Engineer: The target is SlyA, a transcriptional regulator from Bacillota. Its site is mostly helical, with hydrophobic side chains bordered by loops and several lysines.

Target sequence: MYCYHSDSLYHIFGEIIRLHYHRSHNLLDKLGIYPGQPPMLLSLYHKDGQSQKELAEKIKIKPATITVMLGRMEKSELVTRRQDAEDQRISRVYITEKGKRVCEQLKQVFIALNGECFSNFSDDEKESLRKLLMKMRDNLVEASENKLDI

Starting minibinder: DDEEIFDFLDNVDDDGNLDDFDPGEAFFSILGLFAIFEVAMTDEDELSDEEKDRLLTRELRRARYGIVRYRQIKKARRQ

Modelled complex:
């Protein structure tokens, strides 16, 4: 491990973020998908048959961009697209069996990461950590120029 | 509650590319993914399908917001 042995909250927070990122990246790379695809797959896994327009609105991306993303996912056999039965101007997106298997693998990655991070925590420790992290988040939200309510 | 994030995303001049290899963008994408996984992993006994859909939409947009703000900071620094 190449990290410093410093007890400062700032240093520890940075180490956790970096270590978590690298571990997550390594695990997701084994699934052979692009970084932006997991959220879209999970949305379709939950609610199949959404229109391209619905998906673009949910993620707040432009129509041209979602068309490129869905084309790539379709070439990877993660989804299929079909025209709506009642309105052929509407393109609907369906998750494939391969796409469902990738979603199950994503769930296993999440479970593994949760276990790696928290398996030796009690429920009380997890709840305390959640509250402290939310306090930090709220401080940063208040400090931001936009003062967004998250 | 998240209305300002939604309004911001509706008005931002960003191509919305989620396949970019920029390490900072990938970093924020992965950070947002935990909240999305947590909602997706929640059992139907705790969240109805309608509630899950609303929460997934919220978390997708929050993750997108982080990426867009990062991109804006990069563009501003090039000026």
């Amino acid at each position: 491990m190449y990290c410093y042995h410093s007890d400062s909250l700032y240093h520890i927070f940075g180490e956790i973020i970096r270590l978590h990122y690298h571990r997550s990246h390594n695990l997701l790379d084994k699934l052979g998908i692009y970084p932006g695809q997991p959220p879209m797959l999970l949305s379709l896994y939950h609610k199949d048959g959404q229109s391209q327009k619905e998906l673009a609105e949910k993620i707040k991306i432009k129509p041209a961009t979602i068309t490129v993303m869905l084309g790539r996912m379709e070439k990877s056999e993660l989804v299929t697209r079909r025209q709506d039965a009642e309105d052929q101007r509407i393109s609907r997106v369906y998750i494939t069996e391969k796409g469902k298997r990738v979603c199950e693998q994503l769930k296993q990655v999440f479970i593994a990461l949760n276990g790696e991070c928290f398996s030796n925590f009690s429920d009380d420790e997890k709840e305390s950590l959640r509250k402290l992290l939310m306090k930090m988040r709220d401080n940063l939200v208040e400090a931001s120029e936009n003062k967004l309510d998250i | 509650d998240d209305e300002e994030i939604f309004d911001f995303l509706d008005n931002v001049d960003d191509d919305g590319n989620l396949d970019d290899f920029d390490p900072g963008e990938a970093f924020f994408s992965i950070l947002g993914l935990f909240a999305i996984f947590e909602v997706a992993m929640t059992d139907e006994d705790e969240l109805s399908d309608e509630e899950k859909d609303r929460l997934l939409t919220r978390e997708l947009r929050r993750a997108r917001y982080g990426i867009v703000r990062y991109r804006q900071i990069k563009k501003a620094r090039r000026q």

How do the candidates compare?

Analyst: Every structure and outcome here is predicted, and none rests on a binding measurement. Each candidate is made from the best design so far and judged against it, with edits always on the binder.

Engineer: What happens with G16→R/R62→W?

Analyst: It is predicted to bind worse. Loop residue G16 only grazes target T65, as R62 in helix 3 does target I150. The candidate cannot be placed reliably, so contacts do not explain the loss, and neither edit is kept.

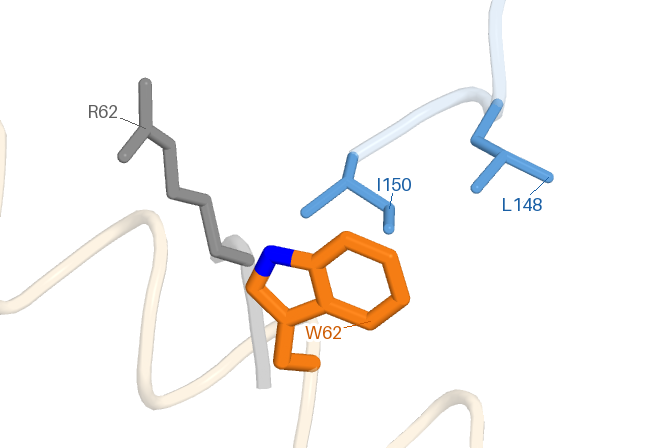
R62→W with target L148 and I150, showing the old side chain in gray, the new one in orange and target residues in blue. These views use one predicted model apiece and draw its polar contacts as dashes; the text follows the consensus of the predictions, so the two can differ.

Engineer: And D15→L/L33→I?

Analyst: Predicted affinity falls, so the start stays. Loop residue D15 has a backbone hydrogen bond with target T65, and L33 in helix 2 rests on target P39. The new arrangement is uncertain. Losing a polar loop residue or branching closer to the helix backbone could each be costly.

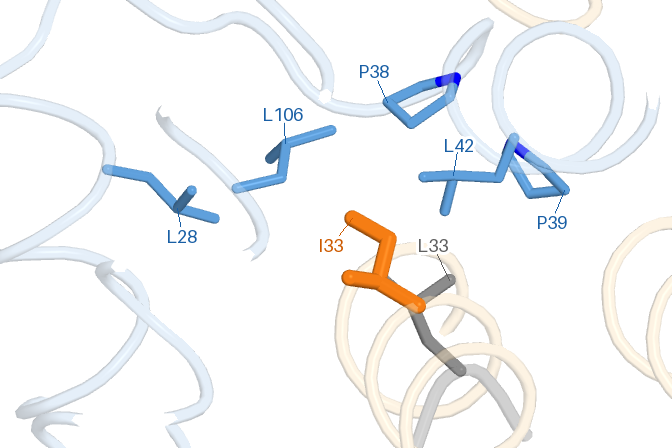
L33→I among target L28, P38, P39, L42 and L106.

Engineer: What about L9→D alone?

Analyst: Predicted affinity is about unchanged. L9 in helix 1 lies against target K60, whereas aspartate finds no lasting partner and the binder shifts. A nearby opposite charge evidently does not guarantee a salt bridge. L9 stays.

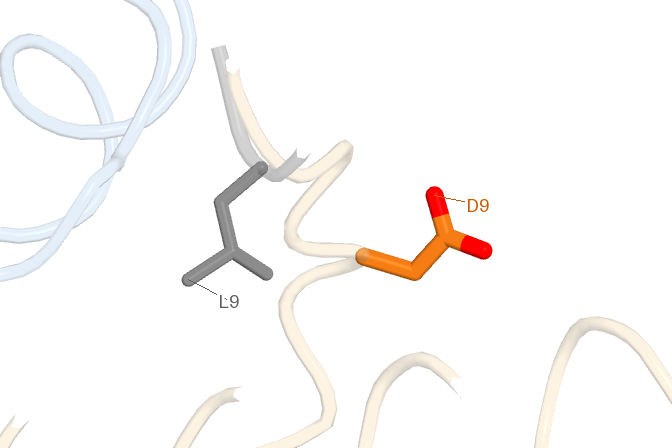
L9→D, with the old binder overlaid on the new pose and no target residue near enough to draw.

Engineer: How does L9→W/M41→Q fare?

Analyst: It is expected to be a weaker binder and is dropped. L9 meets target K60, and M41 in helix 2 meets target K107. No dependable pose emerges, though bulky tryptophan or polar glutamine might sit poorly against those lysines' hydrocarbon stems.

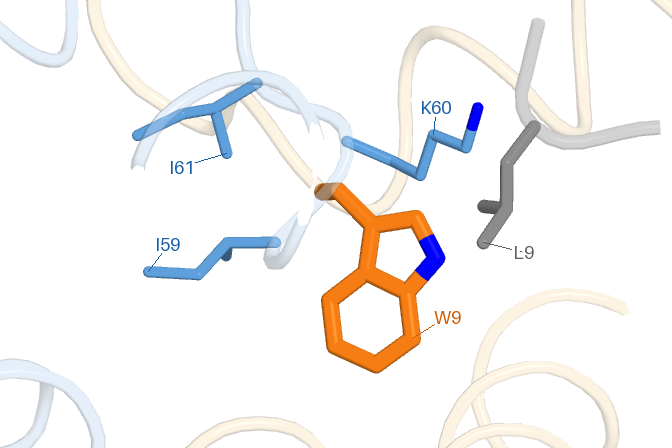
L9→W overlaid on the earlier design's pose, with target I59, K60 and I61.

Engineer: What does L33→V/F37→L do?

Analyst: It is predicted to stabilize the complex, and both edits carry forward. In helix 2, V33 keeps target P39 and adds P38, while L37 keeps target L42, L106 and F110 and adds K107. The binder shifts, bringing its S29 against target P35, its E38 against target F110, and its D14 into a backbone hydrogen bond with target T65. Smaller hydrophobic side chains may seat the helix better, but neither edit can be credited alone.

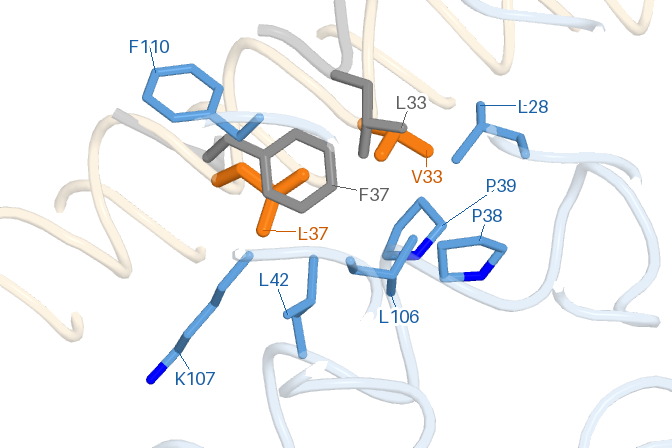
L33→V/F37→L with target P38, P39, L42, L106, K107 and F110.

Engineer: And L37→Y/R69→K?

Analyst: That candidate is far less likely to bind, by the model, and is discarded. It has no trustworthy placement. L37 sits among target L42, L106, K107 and F110, where tyrosine's size and hydroxyl may be unwelcome. R69 in helix 3 has no regular target contact, though its edit could contribute.

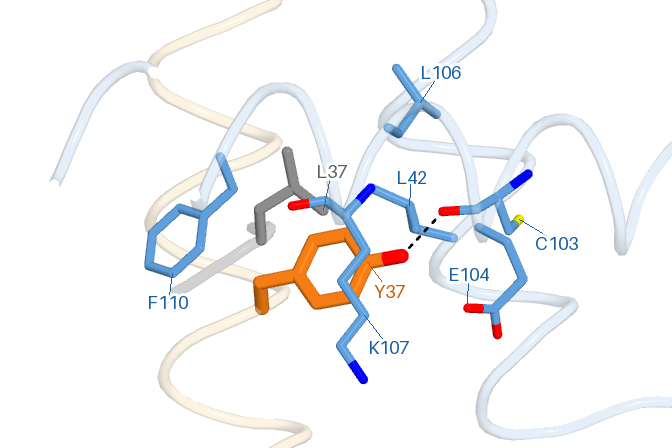
L37→Y amid target L42, L106, K107 and F110.

Engineer: What about R69→V by itself?

Analyst: Predicted affinity rises, and V69 is kept. Neither side chain holds a steady contact with the target, so direct contacts do not explain this. Elsewhere, binder F21 gains target P35, binder D14 loses its bond to target T65, and binder R61 leaves target I59.

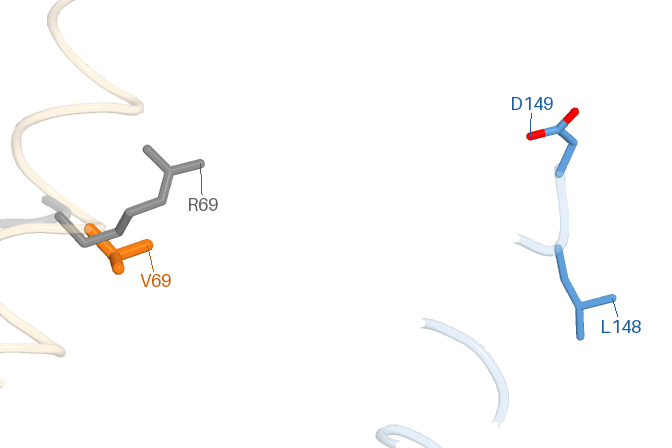
R69→V with target L148 and D149.

Engineer: How about P23→V/D53→T?

Analyst: It is predicted to bind far worse, and neither edit stays. In helix 2, V23 leans on target Y21, which proline only brushes. In helix 3, T53 hydrogen-bonds to target H46, replacing D53's salt bridge with target K58. The lost charge pair is a plausible cause, although removing proline may also matter.

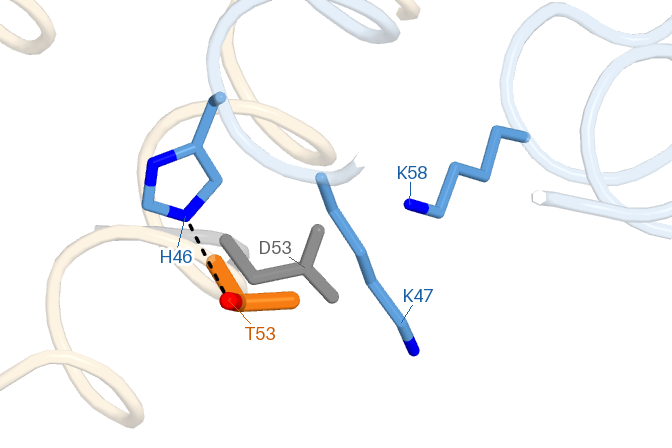
D53→T with target H46, K47 and K58.

Engineer: What comes of S29→I/F34→I?

Analyst: Predicted affinity falls sharply, so both helix 2 edits are dropped. I29 touches target P35 but cannot make serine's hydrogen bond to its backbone. I34 keeps target S24 and L113 and adds H20, but loses V109 and F110, perhaps for lack of reach. The binder shifts: its L9 and D10 leave target K60, while its F6 meets target K60 and K62 and its E3 pairs with that K62.

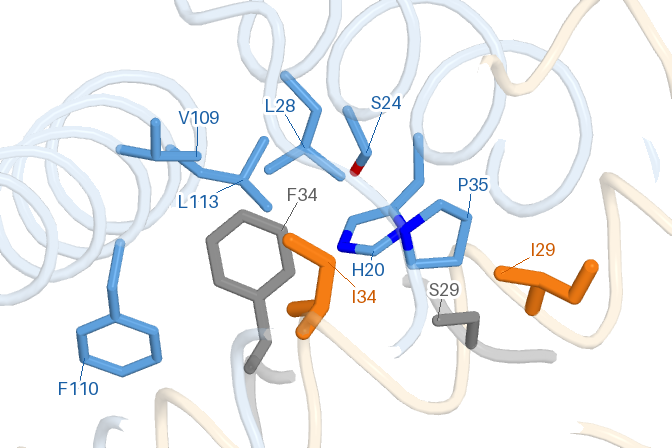
S29→I/F34→I with target H20, S24, P35, V109, F110 and L113.

Engineer: And D49→N/D53→L?

Analyst: This is expected to be a much weaker binder and is set aside. In helix 3, D49 skims target H46 and D53 pairs with target K58. The candidate's pose is unresolved, but a second large loss involving D53 suggests that its charge matters, without isolating it.

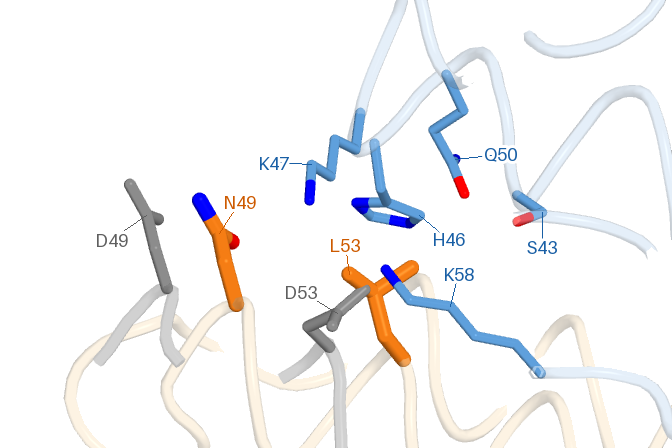
D49→N/D53→L with target H46, K47, Q50 and K58.

Engineer: What does N17→D/R61→Y give?

Analyst: It is predicted to destabilize the complex and is not kept. Loop residue D17 turns a faint contact with target R72 into a salt bridge. In helix 3, Y61 still lies against target K58 and K60 but lacks arginine's hydrogen bonds to the backbone of target E57 and K58. That loss may outweigh the new bridge.

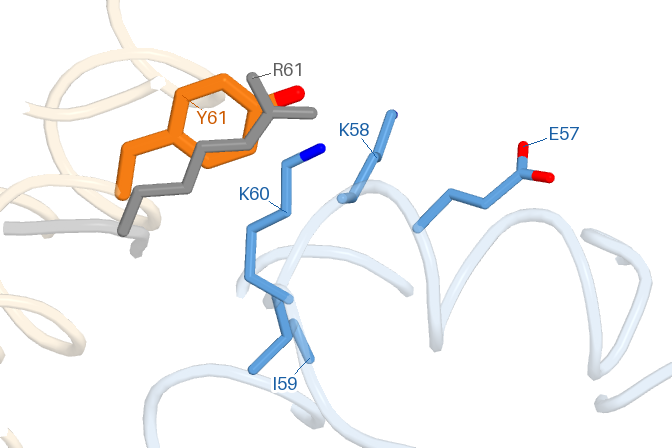
R61→Y with target E57, K58, I59 and K60.

Engineer: What about T57→S?

Analyst: Predicted affinity falls steeply, so T57 stays in helix 3. Both side chains touch target K58. Among other changes, binder R61 loses its hydrogen bond to target E57 and meets target I59. Threonine's methyl group may help position this region, but the contacts do not fully explain so large an effect.

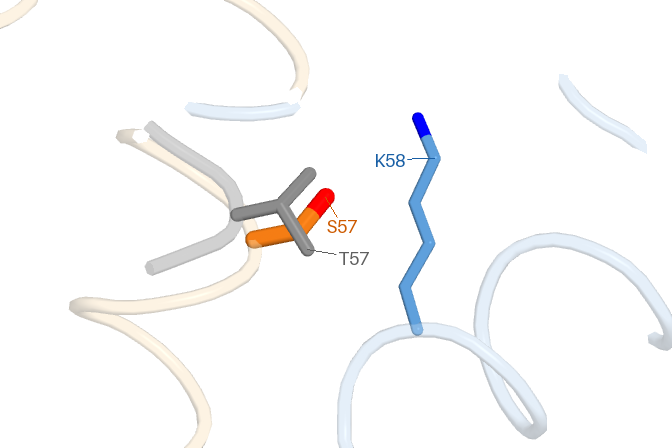
T57→S beside target K58.

Engineer: How does L56→N/R64→Q compare?

Analyst: It is predicted to destabilize the complex greatly and is dropped. In helix 3, L56 rests against target H46, while R64 hydrogen-bonds to the backbone of target I59 and K60 and touches I61. Both replacements hardly reach the target, suggesting a need for leucine's nonpolar surface, arginine's length, or both.

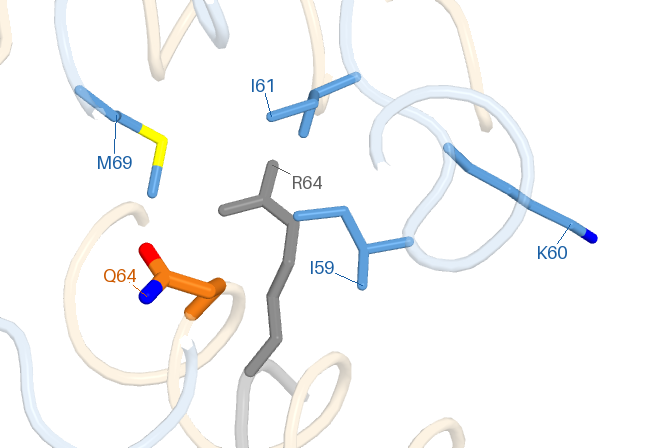
R64→Q with target I59, K60, I61 and M69.

Engineer: And F21→L/A40→L?

Analyst: It is expected to be a stronger binder and becomes the best design so far. Loop residue L21 retains target P35 and G36. In helix 2, L40 reaches target L42 and H46, where alanine has no consistent contact. Filling that space may help, though the edits are not separated. Binder D15 and P23 also gain backbone hydrogen bonds with target K62 and Y21, respectively.

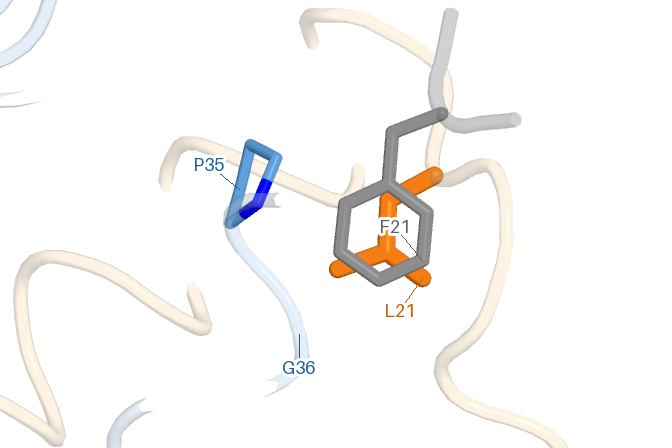
F21→L beside target P35 and G36.

Engineer: What happens with N17→S?

Analyst: It is predicted to bind about as well, and N17 stays. Asparagine lies against target T65, whereas the shorter serine only grazes target T65 and M69. This loop contact seems to contribute little.

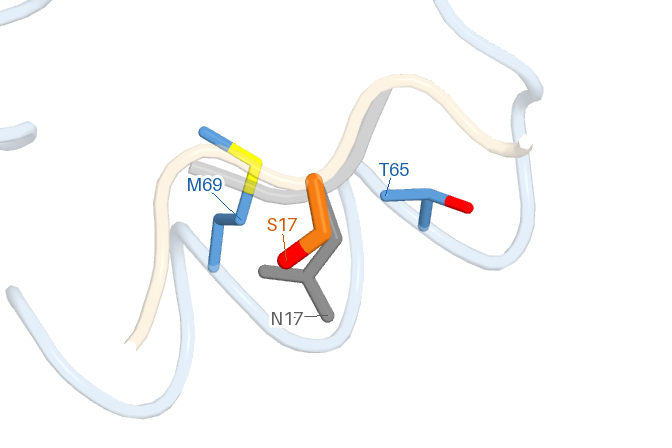
N17→S with target T65 and M69.

Engineer: And L56→I?

Analyst: Expected affinity holds about level. Both isomers contact target S43 and H46, so this spot seems to accept either hydrophobic shape. L56 is retained.

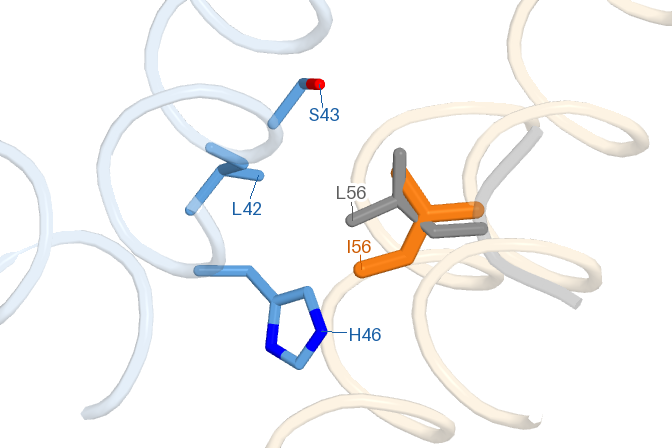
L56→I with target L42, S43 and H46.

Engineer: What does F6→D/V69→R do?

Analyst: The candidate is more likely to bind, by the model, and both edits carry forward. In helix 1, D6 settles against target K60, whereas F6 has no lasting contact. The restored R69, like valine, has no steady target partner. Negative charge may suit this lysine-rich edge, although D6 shows no salt bridge and is not tested alone. Binder R64 regains target I61, while binder D15 loses its backbone-to-backbone bond with target K62.

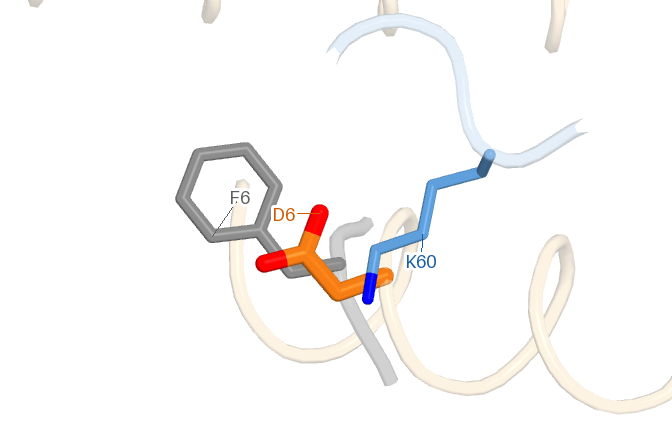
F6→D beside target K60.

Engineer: How about F34→Y/D49→L?

Analyst: Predicted stability of the complex is about the same, so neither edit is adopted. Y34 keeps target H20, S24, F110 and L113, adding a hydrogen bond to S24 but losing V109. L49 gives up aspartate's backbone hydrogen bond and close contact with target H46. The edits could each be neutral or could offset one another.

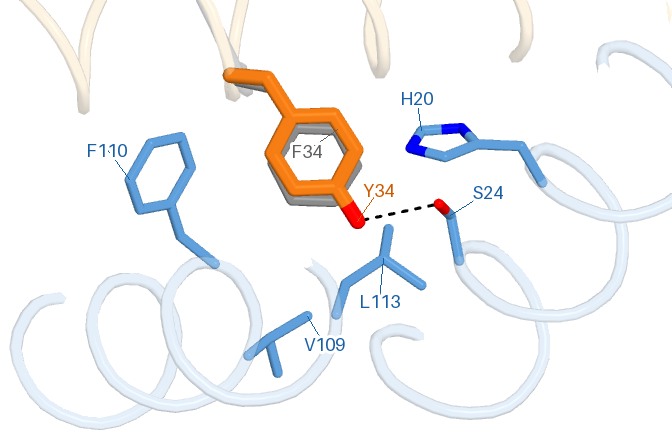
F34→Y among target H20, S24, V109, F110 and L113.

Engineer: And L40→F?

Analyst: It is predicted to bind worse, so L40 stays. Phenylalanine keeps target L42 and H46 and adds Y45, but binder D49 loses its packing against target H46 and binder L56 leaves target S43. The ring may crowd its neighbours.

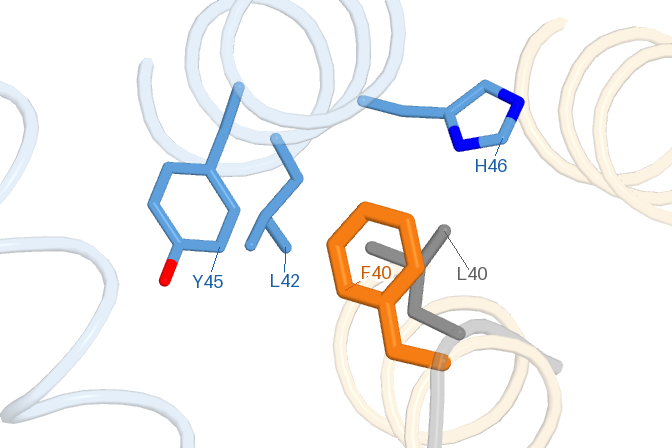
L40→F with target L42, Y45 and H46.

Engineer: Which design comes out best overall?

Analyst: The one carrying F6→D/F21→L/L33→V/F37→L/A40→L, with position 69 back at arginine. It is predicted to bind far better than the start, and its interface is modelled with confidence.

Its sequence: DDEEIDDFLDNVDDDGNLDDLDPGEAFFSILGVFAILEVLMTDEDELSDEEKDRLLTRELRRARYGIVRYRQIKKARRQ

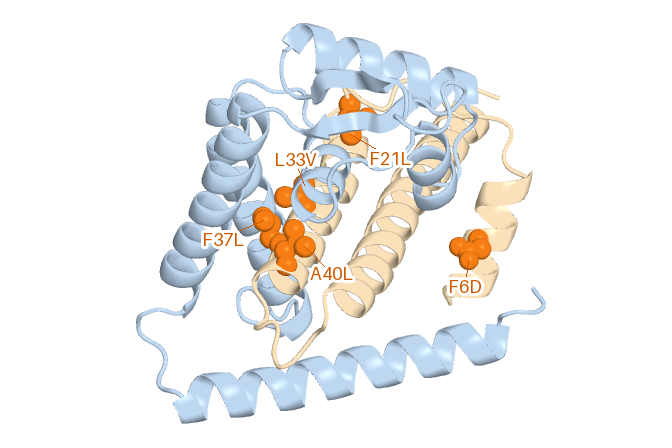
The whole final complex, with the target pale blue, the binder pale orange and side chains that differ from the start as orange spheres.

Engineer: What does this target want from a binder?

Analyst: The predictions favor a hydrophobic face on helix 2 with carefully sized side chains. Binder V33 fits against target P38 and P39, binder L37 among target L42, L106 and F110, and binder L40 against target L42 and H46. An aromatic ring at binder position 34 reaches target F110 and L113, while binder S29 offers a small hydrogen-bond donor to the backbone of target P35.

Around that face, they favor acidic residues near the lysines: binder D53 at target K58, and binder D6 and D10 at target K60. Helix 3 does best with leucine or isoleucine at 56, threonine at 57, and long arginines at 61 and 64 reaching the target's E57 to I61 stretch.

The predictions argue directly against serine at binder position 57 and phenylalanine at 40. Less certainly, because those edits come in pairs, they also discourage tyrosine at 37, isoleucine at 29 and 34, removing the charge at 53, and replacing the arginines at 61 and 64.